# A VHH against an HxlR-family regulator

## The starting design and how it sits

The target was a DNA-binding transcriptional regulator of the HxlR family from *Methanococcus maripaludis*, possibly one domain of it. The binder was a 126-residue nanobody. Every structure and binding verdict below was computed by a model judging the interface; none was measured.

Target sequence: MILKLINKKHVKEILYLLNSADELYFAEICKNIPEAHNGSINRTLQELYDFKMVSKREEGTTKLSKTFYSISILGMESLKFYELEEKLEEKYCTNGPII

Starting binder sequence: QVQLVESGGGLVQAGGSLRLSCAVSGRIVFGLDIGWFRQAPGKEREFVATIIAYRGSTLYADSVKGRFTISRDTAKNMVFLQMNSLKIEDTALYYCAVLIYRPIPSPPEPSDAPYWGQGTQVTVSS

Folding the sequences together gives this model.
């Protein structure tokens, strides 16, 4: 279920990061999310790949390969859920004249 | 592929206003940090303003604070730079750029931008 996946830890940061680039290999992703353990990022990327929210391609040999990740069309379209969340919070969760 | 197309440049008298537009294709604007940069003749490209994917937060160069406003229309997939109280020193080629995502926002450098538009000229006359 898309909503369950996009609410998991680090998923928003990973999708924003991949959306800002053509592709990134695993170490670059980890560098840009320093608060997360590499194993957690790896498991999260695998979940996103299995759900088709990211694509991956491998470059190199079997021992020295790099895995490159990119955001898919589904991943890009899923960002619209975060946009709706922001819009609703701005409209209904601000400290306006009416509490 | 990500493409950015700037428009809205032109000749304007000092004290006047212009609104620059950046049309983005290949990515949705909501999920992007988008910046405006400018380059005057004989000078290096410099940061002007950025709008951040998260909550649409904005950062401005000191030289434009209070005069320029960056905004976005996520439905049209566009970013705008409203430029008011223009000065002769604002004369430059203005570029729209996609910035690599950073968890802590700070004024970006041109090296932080993997994608650029071709630029739109703004000329301010006395």
């Amino acid at each position: 279920m898309i909503l369950k996946l996009i609410n998991k830890k680090h998923v928003k940061e990973i999708l924003y990061l991949l959306n800002s680039a053509d592709e990134l290999y695993f170490a670059e992703i980890c560098k840009n999310i320093p608060e997360a353990h590499n194993g957690s990022i790896n498991r999260t990327l695998q979940e996103l790949y299995d759900f088709k929210m990211v694509s991956k391609r491998e470059e190199g040999t079997t021992k020295l390969s790099k895995t490159f990740y990119s955001i898919s069309i589904l991943g890009m379209e899923s960002l619209k859920f975060y946009e709706l969340e922001e819009k609703l919070e701005e409209k209904y969760c601000t400290n306006g004249p009416i509490i | 592929q990500v493409q950015l197309v700037e428009s809205g440049g032109g000749l304007v008298q000092a004290g006047g206003s212009l609104r620059l537009s950046c049309a983005v294709s290949g990515r949705i604007v909501f999920g992007l940090d988008i910046g405006w940069f400018r380059q005057a003749p004989g000078k290096e490209r410099e940061f002007v303003a950025t709008i951040i994917a998260y909550r649409g937060s904005t950062l401005y160069a000191d030289s434009v604070k209070g005069r320029f406003t960056i905004s976005r229309d996520t439905a049209k997939n566009m970013v705008f730079l409203q430029m008011n109280s223009l000065k002769i020193e604002d004369t430059a080629l203005y570029y729209c750029a996609v910035l690599i995502y950073r968890p802590i926002p700070s004024p970006p450098e041109p090296s932080d931008a993997p994608y650029w538009g071709q630029g739109t000229q703004v000329t301010v006359s006395s």

Residues are numbered sequentially along each chain, not by an antibody scheme.

In the predicted starting pose, the binder's CDR1 and CDR2 leaned on two target helices, one holding Y16 and N19, the other running from M76 to E89. Binder F30 sat against target Y16, Y82, E83 and E86, while binder R55 paired its positive charge with target E89. CDR3 covered the first helix and the loop after it: binder Y101 packed against target Y16 and L17, and binder Y115 lay over target A21 and D22.

## CDR1 position 30 and the end of CDR3

The first variant was F30D. Introducing it was predicted to impair binding severely, so the parent sequence stayed as it was. F30 had packed its ring against the target's Y16, Y82, E83 and E86. With D30 the model gave no placement it trusted, so the new contacts are unknown. A likely reason is that a small, negatively charged side chain is a poor substitute for a ring beside two glutamates.

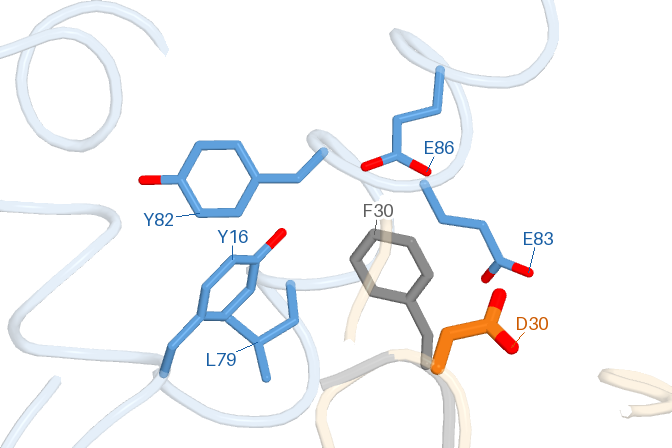
F30D beside target residues Y16, L79, Y82, E83 and E86, with the old side chain gray, the new one orange and the target's residues blue. Only one of the repeated predictions is pictured each time, with dashes for its possible hydrogen bonds; only those that persist from model to model count as bonds in the text.

The next variant was Y115W. With it, the binder was predicted to rank above the parent sequence, and it became the new parent. Y115 had packed on the target's A21 and D22, and its side chain had hydrogen-bonded to the backbone of D22. W115 lost that bond but packed on S20 as well as A21 and D22. The broader aromatic surface probably made up for the lost bond.

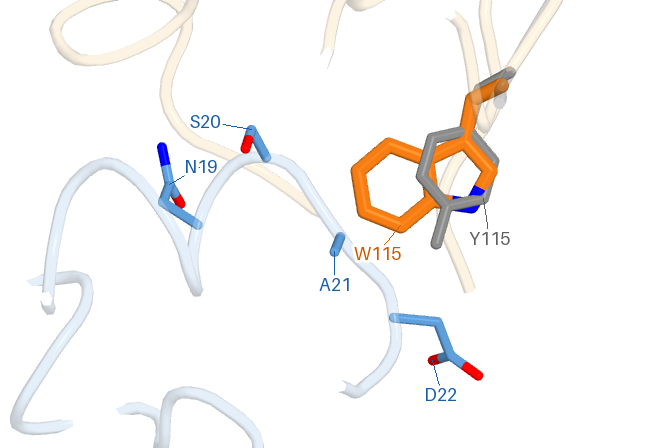
Y115W beside target residues N19, S20, A21 and D22.

F30N returned to position 30. It was modelled as making binding much weaker, and the parent sequence was kept. The same ring contacts with Y16, Y82, E83 and E86 were at stake, and again no dependable pose emerged. Asparagine is uncharged, so repulsion from the glutamates cannot be the whole story at this position; loss of the aromatic ring would fit both replacements.

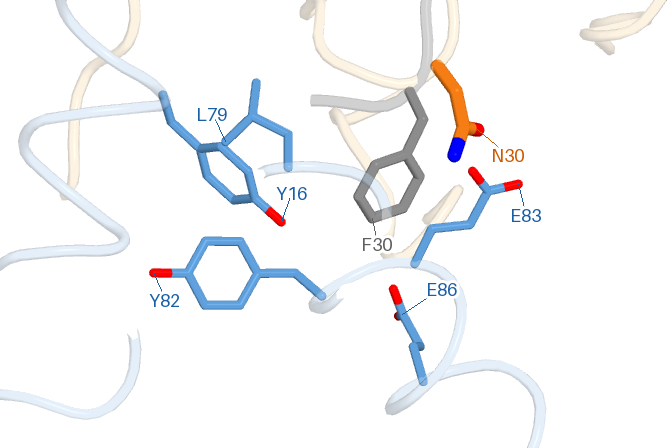
F30N beside target residues Y16, L79, Y82, E83 and E86.

## The edge of CDR1, CDR2 position 54 and CDR3 position 99

G26Q came at the start of CDR1. The predicted verdict was impaired binding, and the replacement was dropped. Both G26 and Q26 came only marginally near the target's M76, so the contacts do not explain the result.

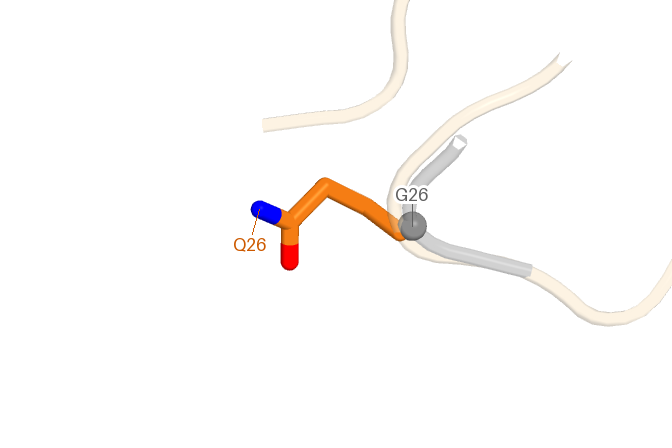
G26Q, where no target residue is close enough to be drawn.

The next variant joined G31N + Y54I. With both, the binder was predicted to rank far below the parent sequence, which was retained. G31 had sat close to the target's Y16 and N19, and Y54 had grazed E86, neither with much contact. The model found no reliable pose for the pair, and this variant alone cannot say which replacement did the harm.

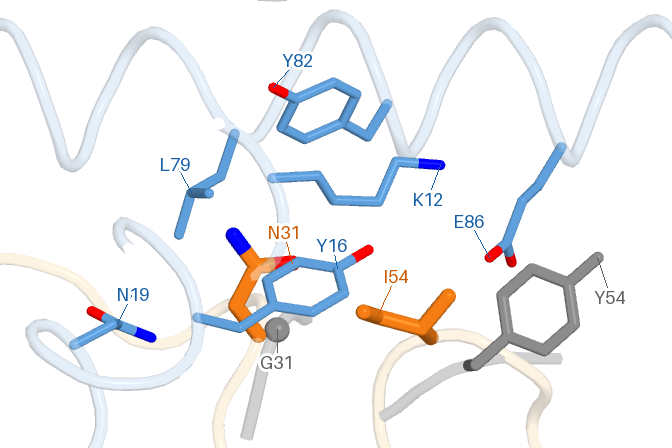
G31N + Y54I beside target residues K12, Y16, N19, L79, Y82 and E86.

Y54N tested position 54 by itself. It was predicted to make binding much weaker, and the parent sequence stood. Y54 had only a slight contact with the target's E86, and the model could not place the variant with confidence. Swapping a large aromatic side chain for a small polar one may have mattered, though so modest a contact hardly accounts for so large a drop.

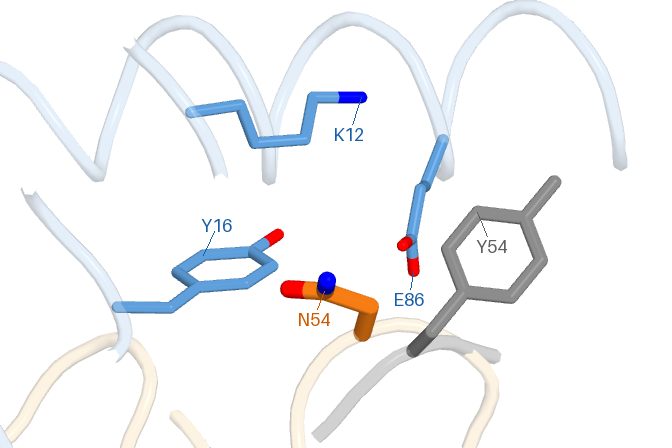
Y54N beside target residues K12, Y16 and E86.

L99Q followed in CDR3. Its introduction was predicted to leave binding about the same, and it was not carried forward. L99 and Q99 both sat at the fringe of the target's S20. The neighbouring binder residue V98 lost its packing on S20, apparently at little cost.

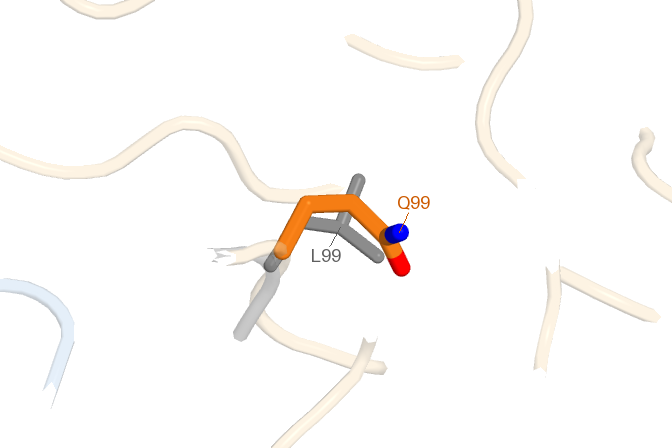
L99Q, where no target residue is close enough to be drawn.

Y54R put a positive charge at position 54. With it, the binder was expected to rank far below the parent sequence, which remained in place. Arginine could in principle attract the target's E86, the residue Y54 had touched lightly, yet no trusted pose resulted. Since asparagine fared just as badly, the shared loss of the tyrosine ring is a more consistent explanation than charge.

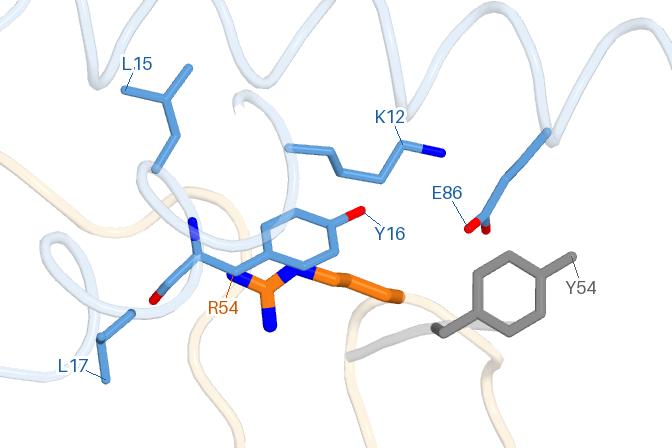
Y54R beside target residues K12, L15, Y16, L17 and E86.

## The reach of CDR3, with CDR2 position 55

Y101H changed a central CDR3 residue. The model expected it to make binding weaker, and the parent sequence was kept. Y101 had packed on the target's E13, Y16 and L17, with a backbone hydrogen bond to S20. H101 kept that bond and the packing on Y16, but not the packing on E13 or L17. Elsewhere, binder R55 lost its backbone bond to E86 and its salt bridge with E89, while R27 and Y54 gained some packing. The smaller, more polar ring probably filled the site less well.

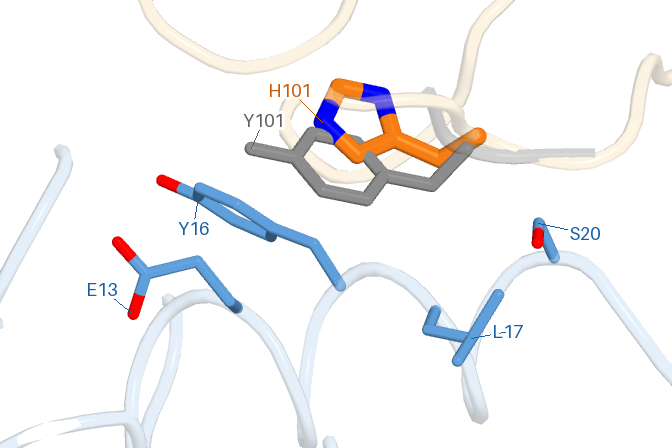
Y101H beside target residues E13, Y16, L17 and S20.

Next came P103D + W115I. Introducing the two together was predicted to impair binding severely, so neither was carried forward. P103 had come only slightly near the target's N32, whereas W115 had packed on S20, A21 and D22. No credible pose was returned. Isoleucine lacks tryptophan's flat aromatic surface, but the separate effects of the two replacements remain unknown.

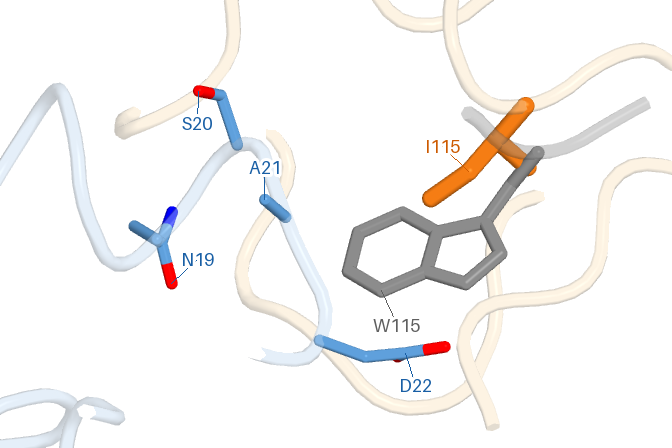
W115I beside target residues N19, S20, A21 and D22.

R55G + W115Y paired CDR2 with CDR3. With both, the binder was predicted to rank far below the parent sequence, which was retained. R55 had packed on the target's E86 and formed a salt bridge with E89; G55 kept only the backbone hydrogen bond to E86. Y115 held on to D22 but lost its packing on S20 and A21. Losing the arginine's charge near two glutamates is a plausible cost, but the variant does not separate it from the change at 115.

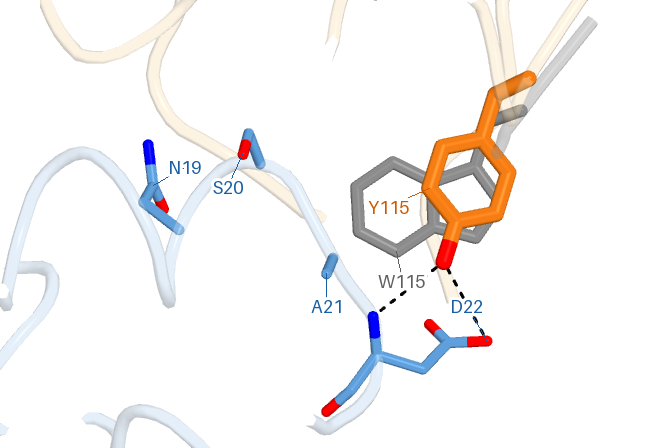
W115Y beside target residues N19, S20, A21 and D22.

P103S was tried alone. It was predicted to make binding stronger, and it joined Y115W in the parent sequence. P103 had only skirted the target's N32. S103 formed a backbone-to-backbone hydrogen bond with N32, and its side chain bonded to the backbone of N32 and to E35 while packing on I33. Binder I104 also came to pack on P34. Serine's small polar side chain appears to suit this stretch of the target, where proline's side chain can form no hydrogen bond.

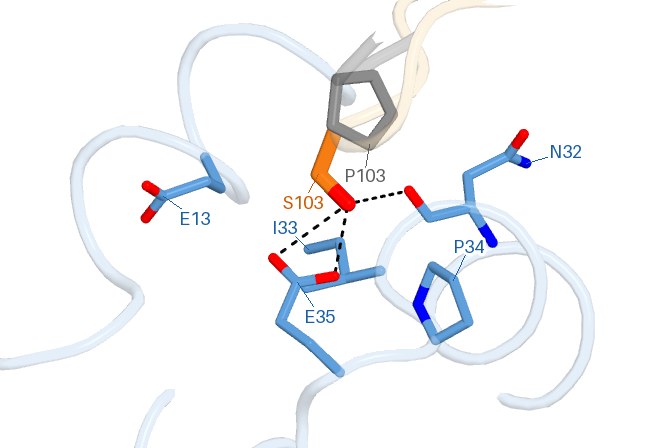
P103S beside target residues E13, N32, I33, P34 and E35.

W115Y then restored the original tyrosine on its own. The predicted verdict was impaired binding, and W115 stayed. Y115 regained its side-chain bond to the backbone of D22 and still packed on A21 and D22, but the packing on S20 went. As before, the wider ring system seems worth more here than the hydrogen bond.

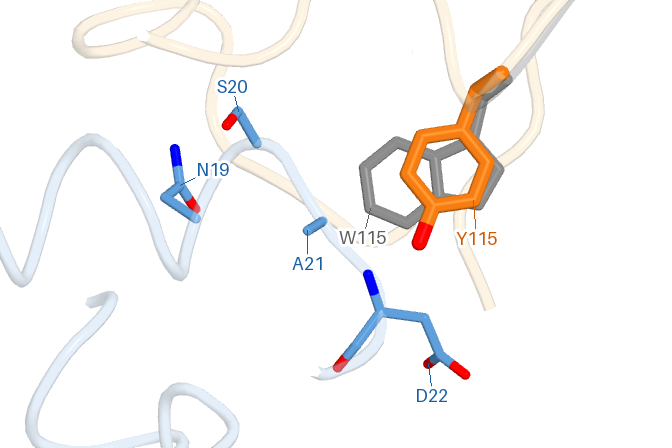
W115Y beside target residues N19, S20, A21 and D22.

## CDR1 and CDR3 together

I28N replaced a greasy CDR1 residue with a polar one. With it, the binder was predicted to rank alongside the parent sequence, and the replacement was not kept. I28 had packed on the target's M76 and K80 and made a backbone hydrogen bond to N19; N28 only brushed N19 and K80. The contacts alone would have suggested a loss, so they do not explain the tie.

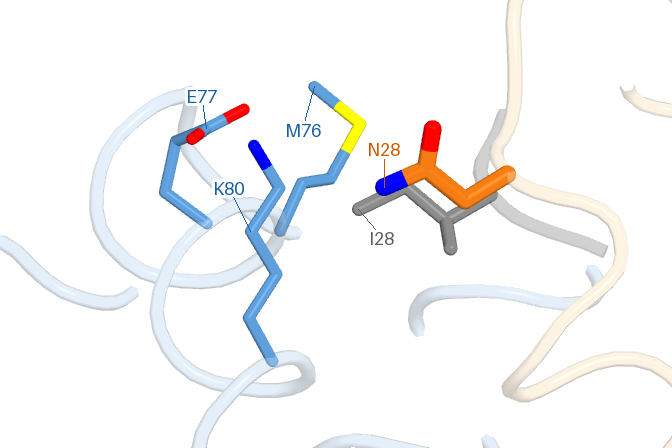
I28N beside target residues M76, E77 and K80.

F30Y + P114Q came as a pair. Together they were modelled as making binding stronger, and both entered the parent sequence. Y30 kept all of F30's packing, on the target's Y16, L79, Y82, E83 and E86, and added hydrogen bonds to Y16 and E86. Q114, like P114, stayed at the margin, near S20 and now A21. The tyrosine's retained ring and added polar group offer a likely reason, but the two replacements were never tested apart.

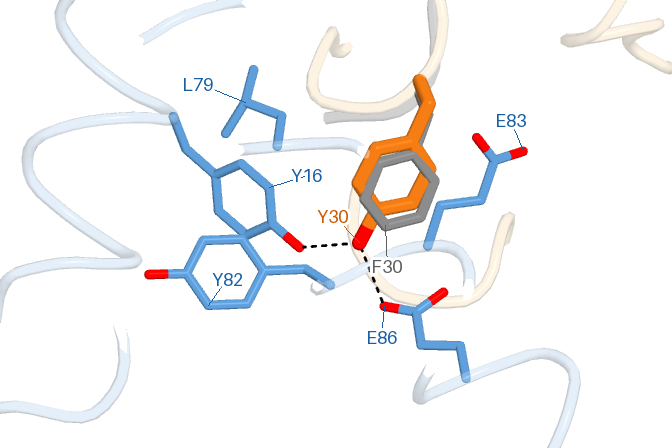
F30Y beside target residues Y16, L79, Y82, E83 and E86.

Y101N revisited the centre of CDR3. Its introduction was predicted to impair binding severely, and the parent sequence held. Y101's packing on the target's E13, Y16 and L17 disappeared, as did its backbone bond to S20, leaving N101 merely close to N32. Binder S103 also lost its hydrogen bonds to N32 and E35, though G31 gained a backbone bond to N19. A small polar side chain probably could not fill the tyrosine's place.

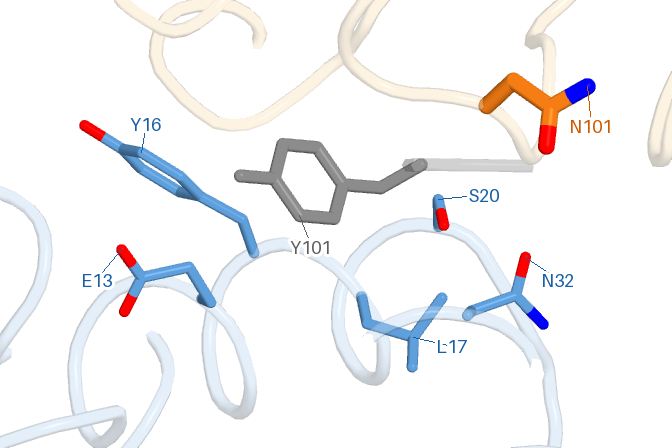
Y101N beside target residues E13, Y16, L17, S20 and N32.

## The final sequence

The best design carried Y115W, P103S, F30Y and P114Q, and was predicted to bind far better than the starting design, with a confident modelled interface.

Final binder sequence: QVQLVESGGGLVQAGGSLRLSCAVSGRIVYGLDIGWFRQAPGKEREFVATIIAYRGSTLYADSVKGRFTISRDTAKNMVFLQMNSLKIEDTALYYCAVLIYRSIPSPPEPSDAQWWGQGTQVTVSS

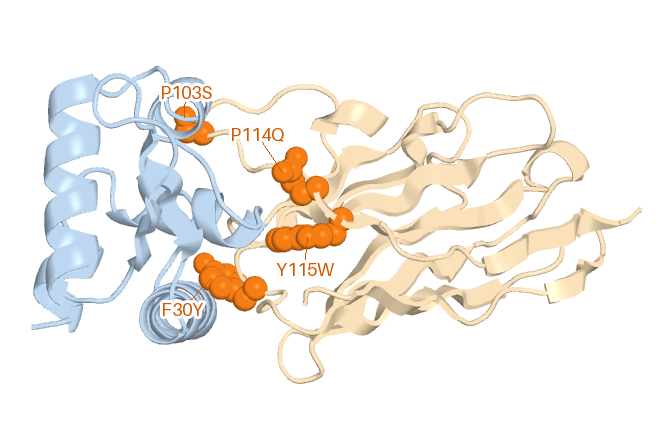
The whole final complex, with the target pale blue, the binder pale orange and the side chains that differ from the start shown as orange spheres.

## What this target wants from a binder

The predictions favor an aromatic side chain at binder position 30, against the target's Y16, L79, Y82, E83 and E86. Aspartate and asparagine both fared very badly there; tyrosine looked promising, though it was tested only alongside P114Q. Position 101 favors tyrosine, which packs on E13, Y16 and L17: histidine was predicted to be worse and asparagine far worse. Position 115 favors tryptophan over tyrosine, across S20, A21 and D22.

At position 103, a small polar serine is favored over proline for reaching N32, I33 and E35. Aspartate there was tried only with W115I, so its own effect is unknown. Position 54 is best left as tyrosine, since asparagine and arginine each led to a large predicted loss, even though its contacts are slight. Keeping arginine at 55, near the acidic E86 and E89, looks prudent, but its removal was never tested alone.

Positions 28 and 99 tolerated the polar replacements tried, with no predicted gain. G26 is better left alone, for reasons the contacts do not show. Overall, the predictions favor keeping broad aromatic side chains over the target's helices and the loop at A21 and D22, placing small polar groups where they can bond near N32, and avoiding small polar replacements at the aromatic positions 30, 54 and 101.